Designing a minibinder against a bacterial YgjP-like protein

An arginine on one of the target's helices offers a binder two kinds of chemistry: a positively charged tip and a long stem that other side chains can lie against. Around it are leucines, alanines and more basic residues. The target is a bacterial YgjP-like metallopeptidase domain-containing protein, and the sequence shown may be just one domain of it.

Target sequence: MQNAKYLRHRADSWAKRLKVSPRSIRVQQMTRKWGSCSTLGTVTLAADLLRCKDSFQDFVIVHELLHLRVPNHGRLFKALLTAHIPHWRTLDLTRKA

The starting binder, 64 residues long: RSGLTIGEQELARGKQAAALWSRLMDQYEAVAPSASPGERRRKMREILRRAREFLAEIEAAEAQ

A model of the two together, with the target as the first chain:
């Protein structure tokens, strides 16, 4: 049942909650990353996320969407991420693996 | 003296930052449709500055 449309819908919901407006949200095969955010506002999510738990999907989605407004992983980025994904630090170990 | 753990302090700080961020983003969205790209960039930089200063103030208070 989960497919690219499911992941895009989940990302659209988060974009509304975070009050950010991506130019587009794409789901593609990615070999070295779980997601990316271009300077032009395109958020790309790895198709492999469909095989991951919802919590990890949400973490990757929020992480990339926040980059639309906050370009680095400084204190503000981490504070906003903590507010929405309280246990993100454990999930981040998985993302970097 | 706070009774919060480090993790509870981090979550509380995050919630305070998110609340301020939400109010600042509402202000941004109110002007963004009529603003030039340059004006939007300048407003976003100001929002980032205010949010970062707020976090620094919270962190300084926590260190006491």
């Amino acid at each position: 049942m989960q497919n690219a449309k499911y992941l895009r819908h989940r990302a659209d919901s988060w974009a509304k909650r975070l009050k950010v407006s991506p130019r587009s949200i794409r789901v593609q095969q990615m070999t070295r990353k779980w997601g990316s955010c271009s300077t032009l506002g395109t958020v790309t999510l790895a198709a492999d996320l469909l095989r991951c738990k919802d919590s990890f999907q949400d973490f990757v989605i929020v992480h990339e969407l926040l980059h639309l407004r906050v370009p680095n992983h400084g204190r503000l980025f981490k504070a906003l991420l903590t507010a929405h994904i309280p246990h993100w630090r454990t999930l981040d170990l998985t993302r970097k693996a | 003296r706070s009774g919060l753990t480090i993790g509870e302090q981090e979550l509380a700080r995050g919630k305070q930052a998110a609340a301020l961020w939400s109010r600042l983003m509402d202000q941004y969205e109110a002007v963004a449709p009529s603003a030039s790209p340059g004006e939007r960039r300048r407003k976003m930089r100001e929002i980032l500055r205010r949010a970062r200063e707020f976090l620094a103030e919270i962190e300084a208070a926590e260190a006491q």

All structures and outcomes here are computed, not measured.

That arginine is the target's Arg69, and the binder approaches it with Trp21, Met25 and Glu29 from its first helix and Met44 from its second. The first helix also reaches the target's Lys19, Thr82 and Arg89, while the second meets its Arg75, Leu76 and Ala79. Each round makes a change to the working design, the best one so far, and the change is kept only if it improves predicted binding.

What does I6P, early in the binder's first helix, do? It improves predicted binding and is kept. Neither isoleucine nor proline holds a steady contact with the target, so contacts do not explain the gain. Proline often fits well at the start of a helix, which may be what helps here.

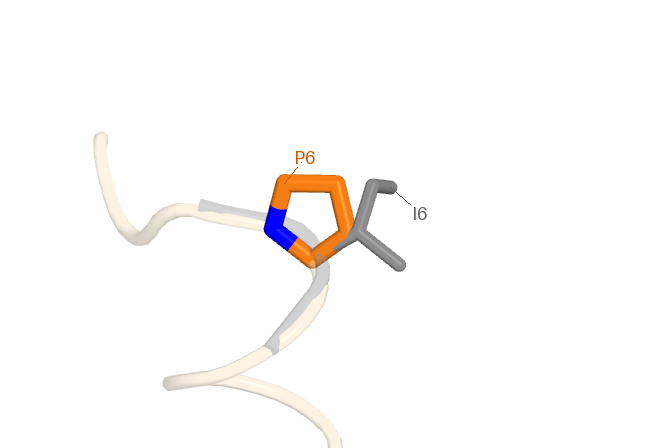
The I6P change, with the old side chain gray and the new one orange; target residues, blue in the close-ups, are too distant to appear here. Here and below, any dashes link polar atoms that lie close in one sampled model; the text goes by what most predictions agree on, which may be fewer bonds.

How does E29N, farther along the same helix, fare? It scores above the working design and is carried forward. The binder's Glu29 forms a salt bridge with the target's Arg69, whereas Asn29 makes a hydrogen bond to the backbone of the target's Lys19. An exposed salt bridge competes with water, and a short amide that meets the backbone of this loop may be worth more.

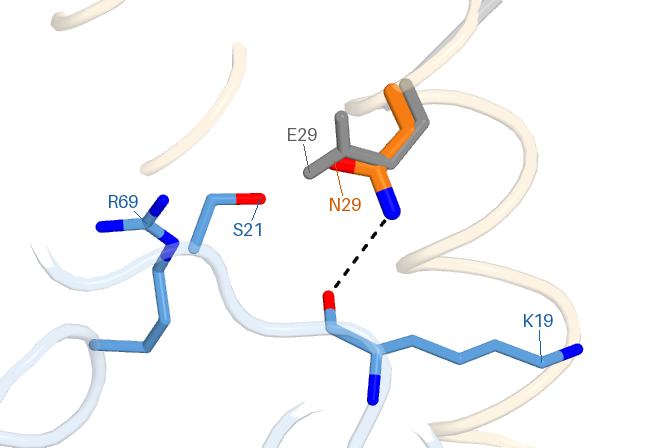
The E29N change, with the target's Lys19, Ser21 and Arg69.

What happens with E59M in the second helix? Predicted binding is unchanged, so the binder keeps Glu59. Methionine gives up the salt bridge with the target's Arg75 and rests against that residue instead. The charge pair appears to be replaceable.

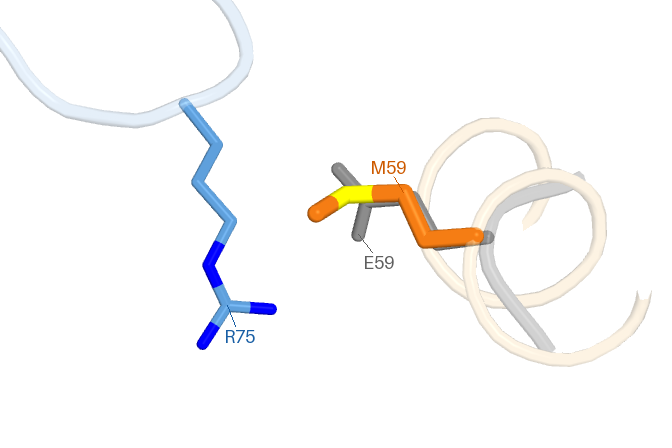
The E59M change beside the target's Arg75.

Does K15Q, in the first helix, make a difference? It scores level with the working design and is set aside. Lysine and glutamine both only graze the target's Ala83, so removing the charge probably alters little that the target can sense.

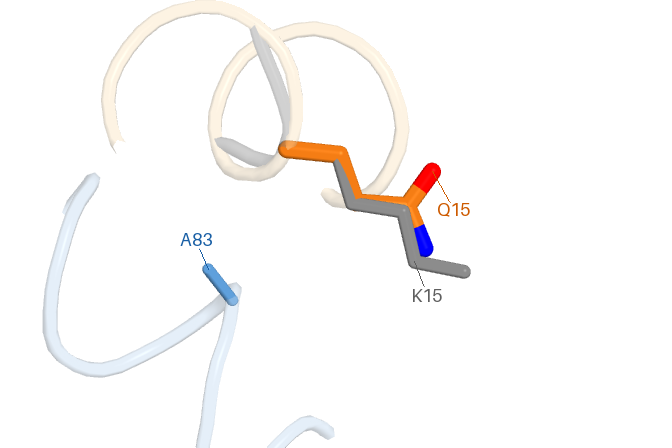
The K15Q change near the target's Ala83.

What about A18I, one turn along? Predicted binding is sharply reduced, and the alanine stays. The binder's Ala18 lightly brushes the target's Leu80, Ala83 and His84. Isoleucine presses against Ala83 and His84, while the binder's Leu11 loses its contact with the target's Pro86. The likely reading is that a bulky, branched side chain in this tight space keeps the helix from settling onto the target.

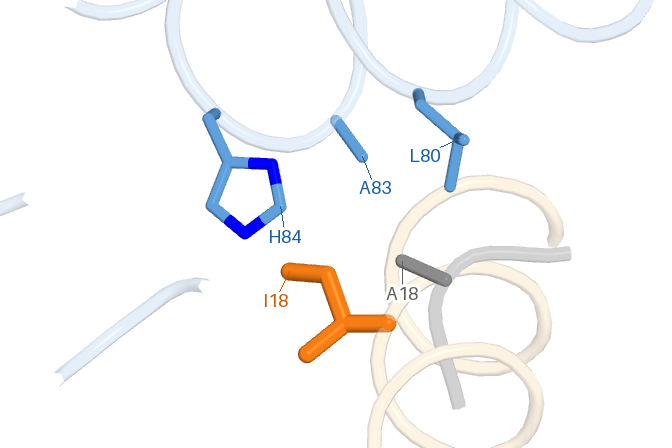
The A18I change, with the target's Leu80, Ala83 and His84.

How does the design respond to T5D, in the loop before the first helix? Predicted binding is essentially unchanged, and the change is dropped. Neither threonine nor aspartate has a lasting contact with the target, leaving the new charge without a partner across the interface.

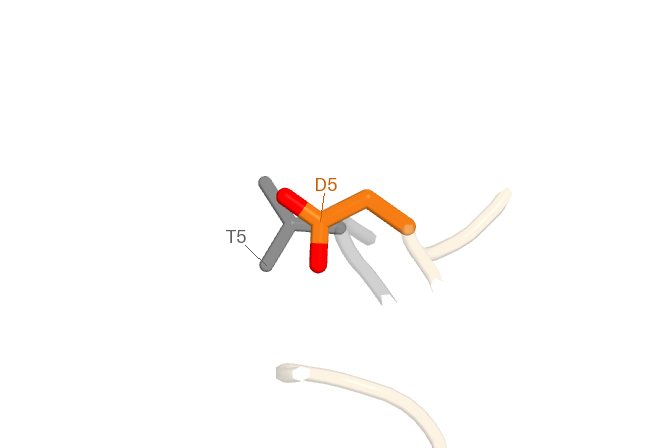
The T5D change, with no target residue near enough to draw.

Where does E59I place the design? It scores about the same as the working design, which stays as it is. Isoleucine only skims the target's Arg75, where glutamate makes a salt bridge. Together with the methionine result, this suggests that the bridge contributes little.

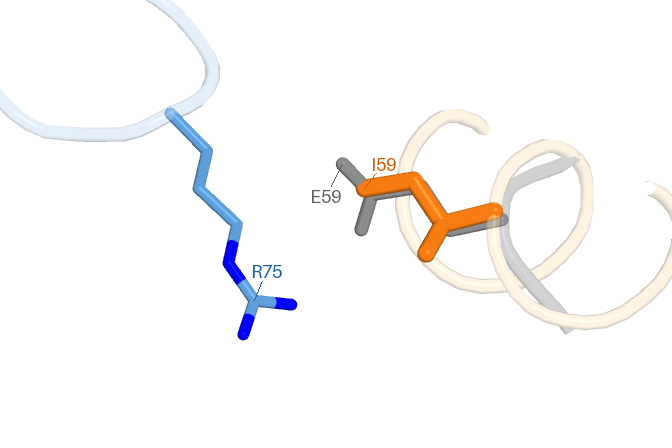
The E59I change beside the target's Arg75.

And E59W, at the same position? It is predicted to impair binding and is not kept. Tryptophan lies against the target's Arg75 in place of the salt bridge, and distant contacts shift. The binder's Trp21 gains a hydrogen bond to the backbone of the target's Leu18, but the binder's Leu11, Trp21 and Met25 part from the target's Pro86, Leu76 and Arg69, respectively. Since methionine and isoleucine remove the charge without cost, the large ring is the more plausible cause.

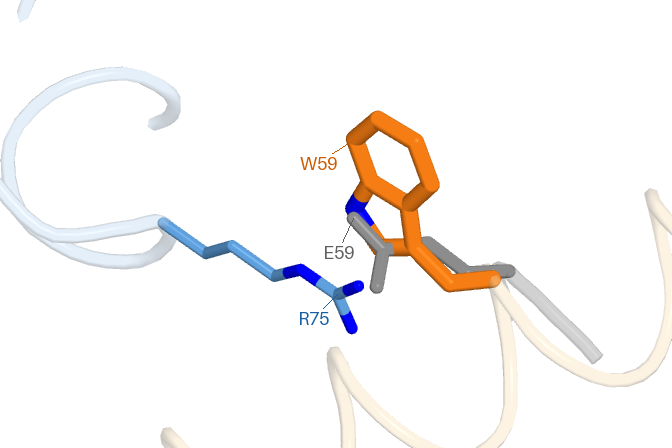
The E59W change beside the target's Arg75.

What comes of E10K, in the first helix? It scores below the working design and is discarded. The binder's Glu10 rests on the target's Thr82 and forms a salt bridge with its Arg89. Lysine does neither, and it brings a positive charge close to that arginine. The binder's Leu55 also loses touch with the target's Leu76. Losing the attraction probably hurts, and repulsion may add to the cost.

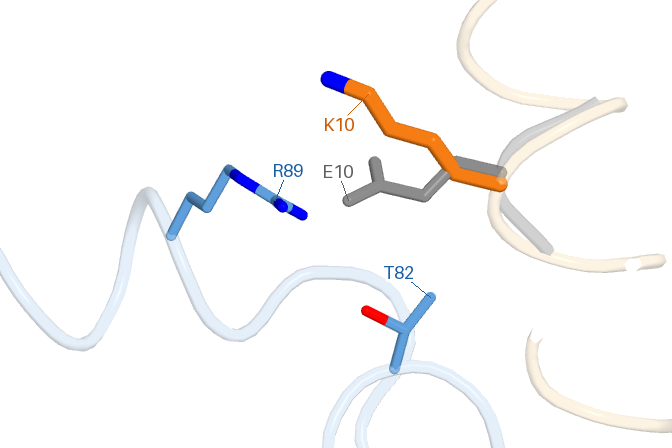
The E10K change, with the target's Thr82 and Arg89.

What if the change there is E10L? Predicted binding is greatly reduced, so the binder retains Glu10. Leucine still lies against the target's Thr82 but cannot pair with its Arg89. Elsewhere, the binder's Leu11 leaves the target's Pro86, and the binder's Trp21 leaves the target's Leu76. A neutral residue does even worse than a positive one, so repulsion cannot be the whole story. Both rounds point to the salt bridge itself as valuable.

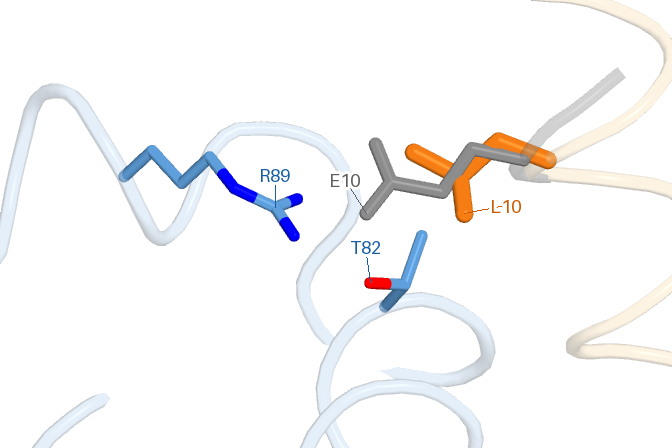
The E10L change, with the target's Thr82 and Arg89.

How does A51L, in the second helix, turn out? It is predicted to improve binding, and it joins I6P+E29N in the working design. Alanine already contacts the target's Leu76, and leucine does so with a larger nonpolar side chain that probably covers it better. The surroundings adjust too. The binder's Trp21 leaves Leu76 and gains a hydrogen bond to the backbone of the target's Leu18, while the binder's Met25 and Leu55 come away from the target's Arg69 and Arg75, respectively. Several of these shifts also accompany E59W, so the leucine itself is the likelier source of the gain.

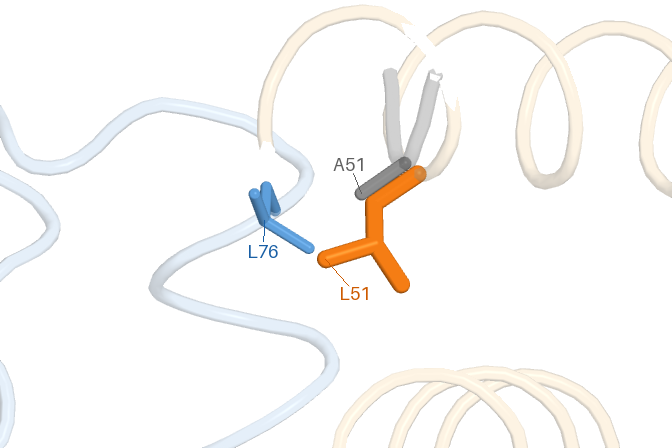
The A51L change beside the target's Leu76.

What is the effect of Y28Q, in the first helix? Predicted binding is reduced, and the tyrosine stays. In the working design, the binder's Tyr28 lies against the target's Arg69. Glutamine finds no steady contact, and the neighboring Asn29 loses its hydrogen bond to the backbone of the target's Lys19. Aromatic rings are good partners for arginine, and this one may also help hold its neighbor in position.

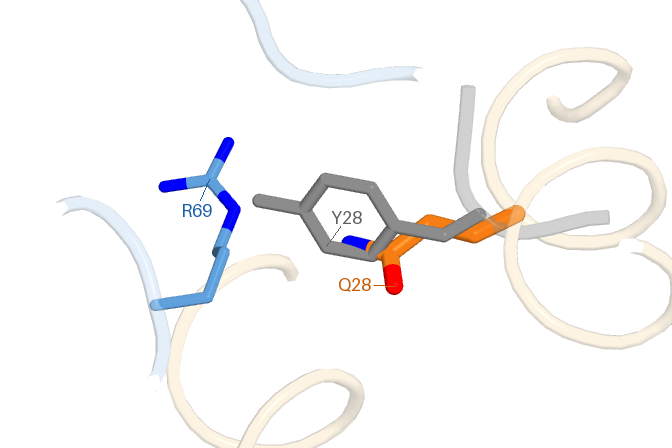
The Y28Q change near the target's Arg69.

How does L48Q, in the second helix, compare? It scores below the working design and is left behind. The binder's Leu48 sits at the fringe of the target's Arg69, Val70 and Leu76. Glutamine adds a hydrogen bond to the backbone of Arg69, and the binder's Met25 regains contact with that arginine. These gains do not explain the drop. Perhaps taking an amide out of water and into largely nonpolar surroundings costs more than the hydrogen bond repays.

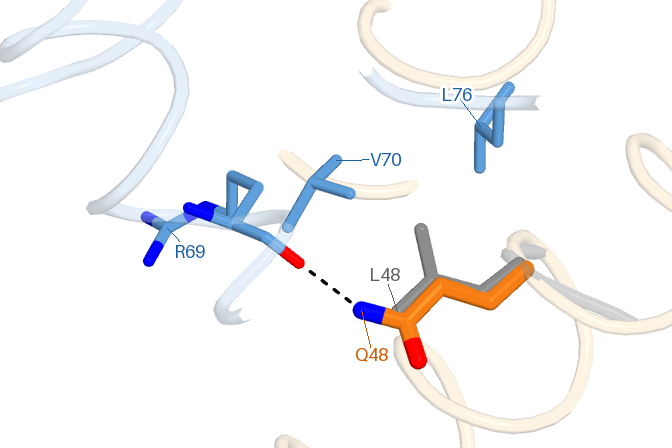
The L48Q change, with the target's Arg69, Val70 and Leu76.

What does G14A do in the first helix? It leaves predicted binding unchanged and is not adopted. Glycine hardly reaches the target's Ala79 and Ala83, whereas alanine nestles against both and against the target's Thr82. There seems to be room for a methyl group, though filling it brings no clear benefit.

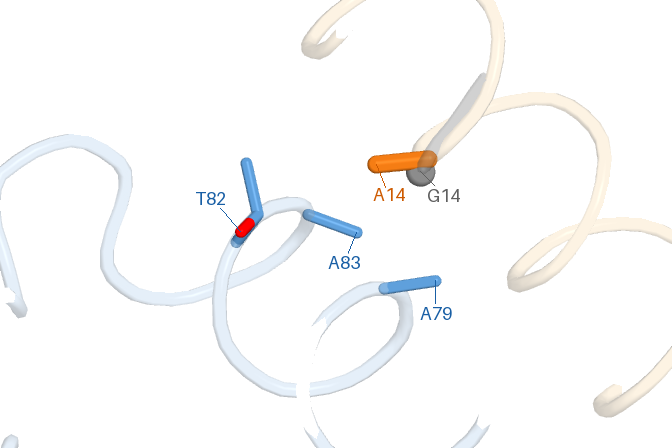
The G14A change, with the target's Ala79, Thr82 and Ala83.

Does K43R, in the second helix, shift the prediction? It scores on a par with the working design, so the lysine remains. Neither basic side chain engages the target steadily. The binder's Tyr28 loses its contact with the target's Arg69 at no evident cost, a reason not to blame the Y28Q result on that contact alone.

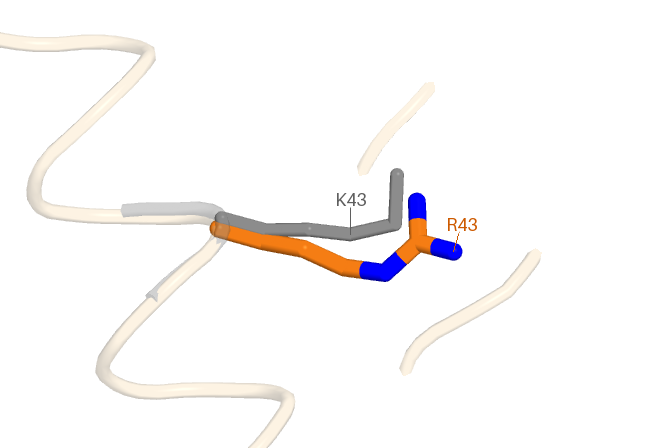
The K43R change, with no target residue near enough to draw.

What follows from M44L, next door? Predicted binding is again about unchanged, and the methionine stays. Both side chains rest against the target's Arg69. With leucine, the binder's Trp21 also reaches the target's Leu66 and the binder's Met25 returns to Arg69, without a clear gain. Either nonpolar residue appears to serve.

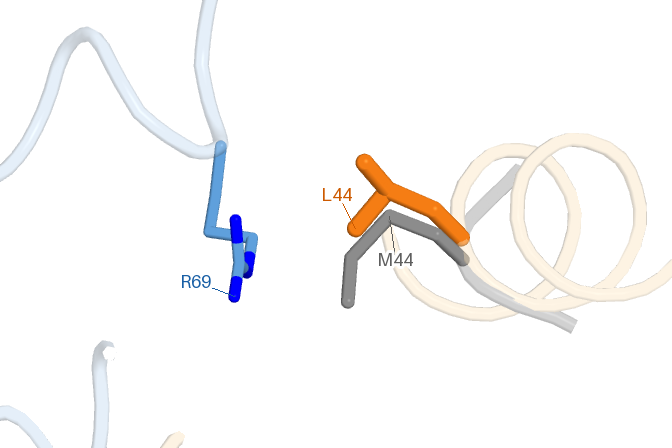
The M44L change beside the target's Arg69.

How does the second helix take E59P? The change is predicted to impair binding and is rejected. Proline gives up the salt bridge and scarcely meets the target's Arg75, which now forms a hydrogen bond with the backbone of the binder's Leu55. The binder's Leu11 gains contact with the target's Thr82, and the binder's Tyr28 parts from the target's Arg69. Isoleucine is tolerated with similarly faint contact, so the cost probably comes from proline disturbing the helix, whose backbone hydrogen bonding it interrupts.

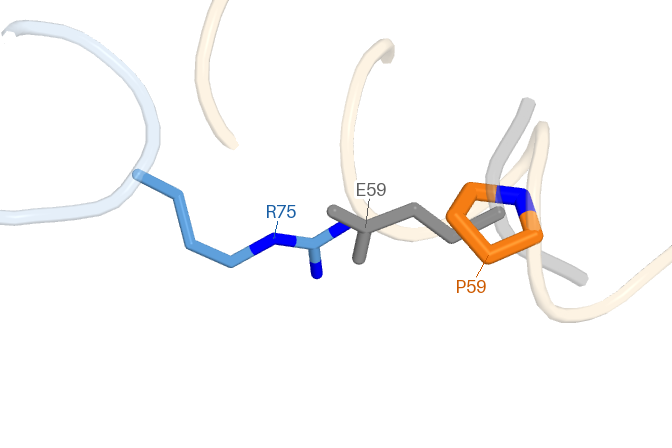
The E59P change beside the target's Arg75.

The best design overall is I6P+E29N+A51L. It scores far above the starting binder, and its interface is predicted with confidence.

Final sequence: RSGLTPGEQELARGKQAAALWSRLMDQYNAVAPSASPGERRRKMREILRRLREFLAEIEAAEAQ

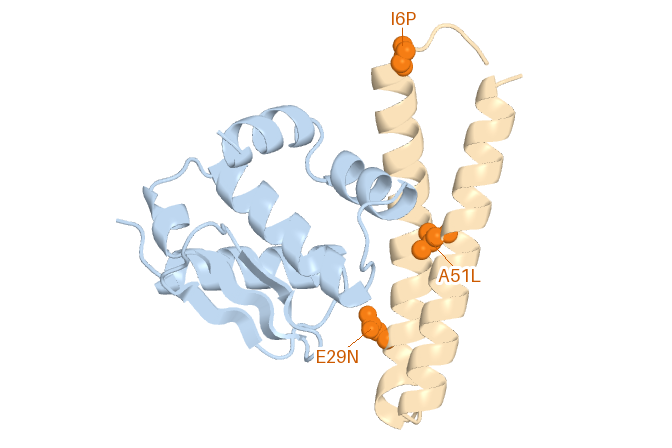
The whole final complex, with the target pale blue, the binder pale orange and the side chains changed by I6P+E29N+A51L shown as orange spheres.

The predictions favor a binder with nonpolar side chains over the target's leucines and specific polar partners around them. On the first helix, they favor acidic Glu10 opposite the target's Arg89, small Ala18 beside its Ala83 and His84, aromatic Tyr28 by its Arg69, and the short amide of Asn29 at the backbone of its Lys19. On the second helix, they favor nonpolar Leu48 and Leu51 near the target's Leu76, with either methionine or leucine at binder position 44. Away from the interface, proline is preferred to isoleucine at binder position 6.

The modelled interface also includes positions that no round tests. The binder's Trp21 lies against the target's Arg69, Val70 and Leu80, and the binder's Ser22, Met25 and Asp26 gather around the target's Lys19. The binder's Leu11 meets the target's Pro86, while the binder's Arg52 and Leu55 help cover the target's Leu76.

The predictions argue against isoleucine's bulk at binder position 18, lysine or leucine at 10, and glutamine at 28 or 48. Binder position 59 accepts glutamate, methionine or isoleucine, but tryptophan and proline there are predicted to weaken binding.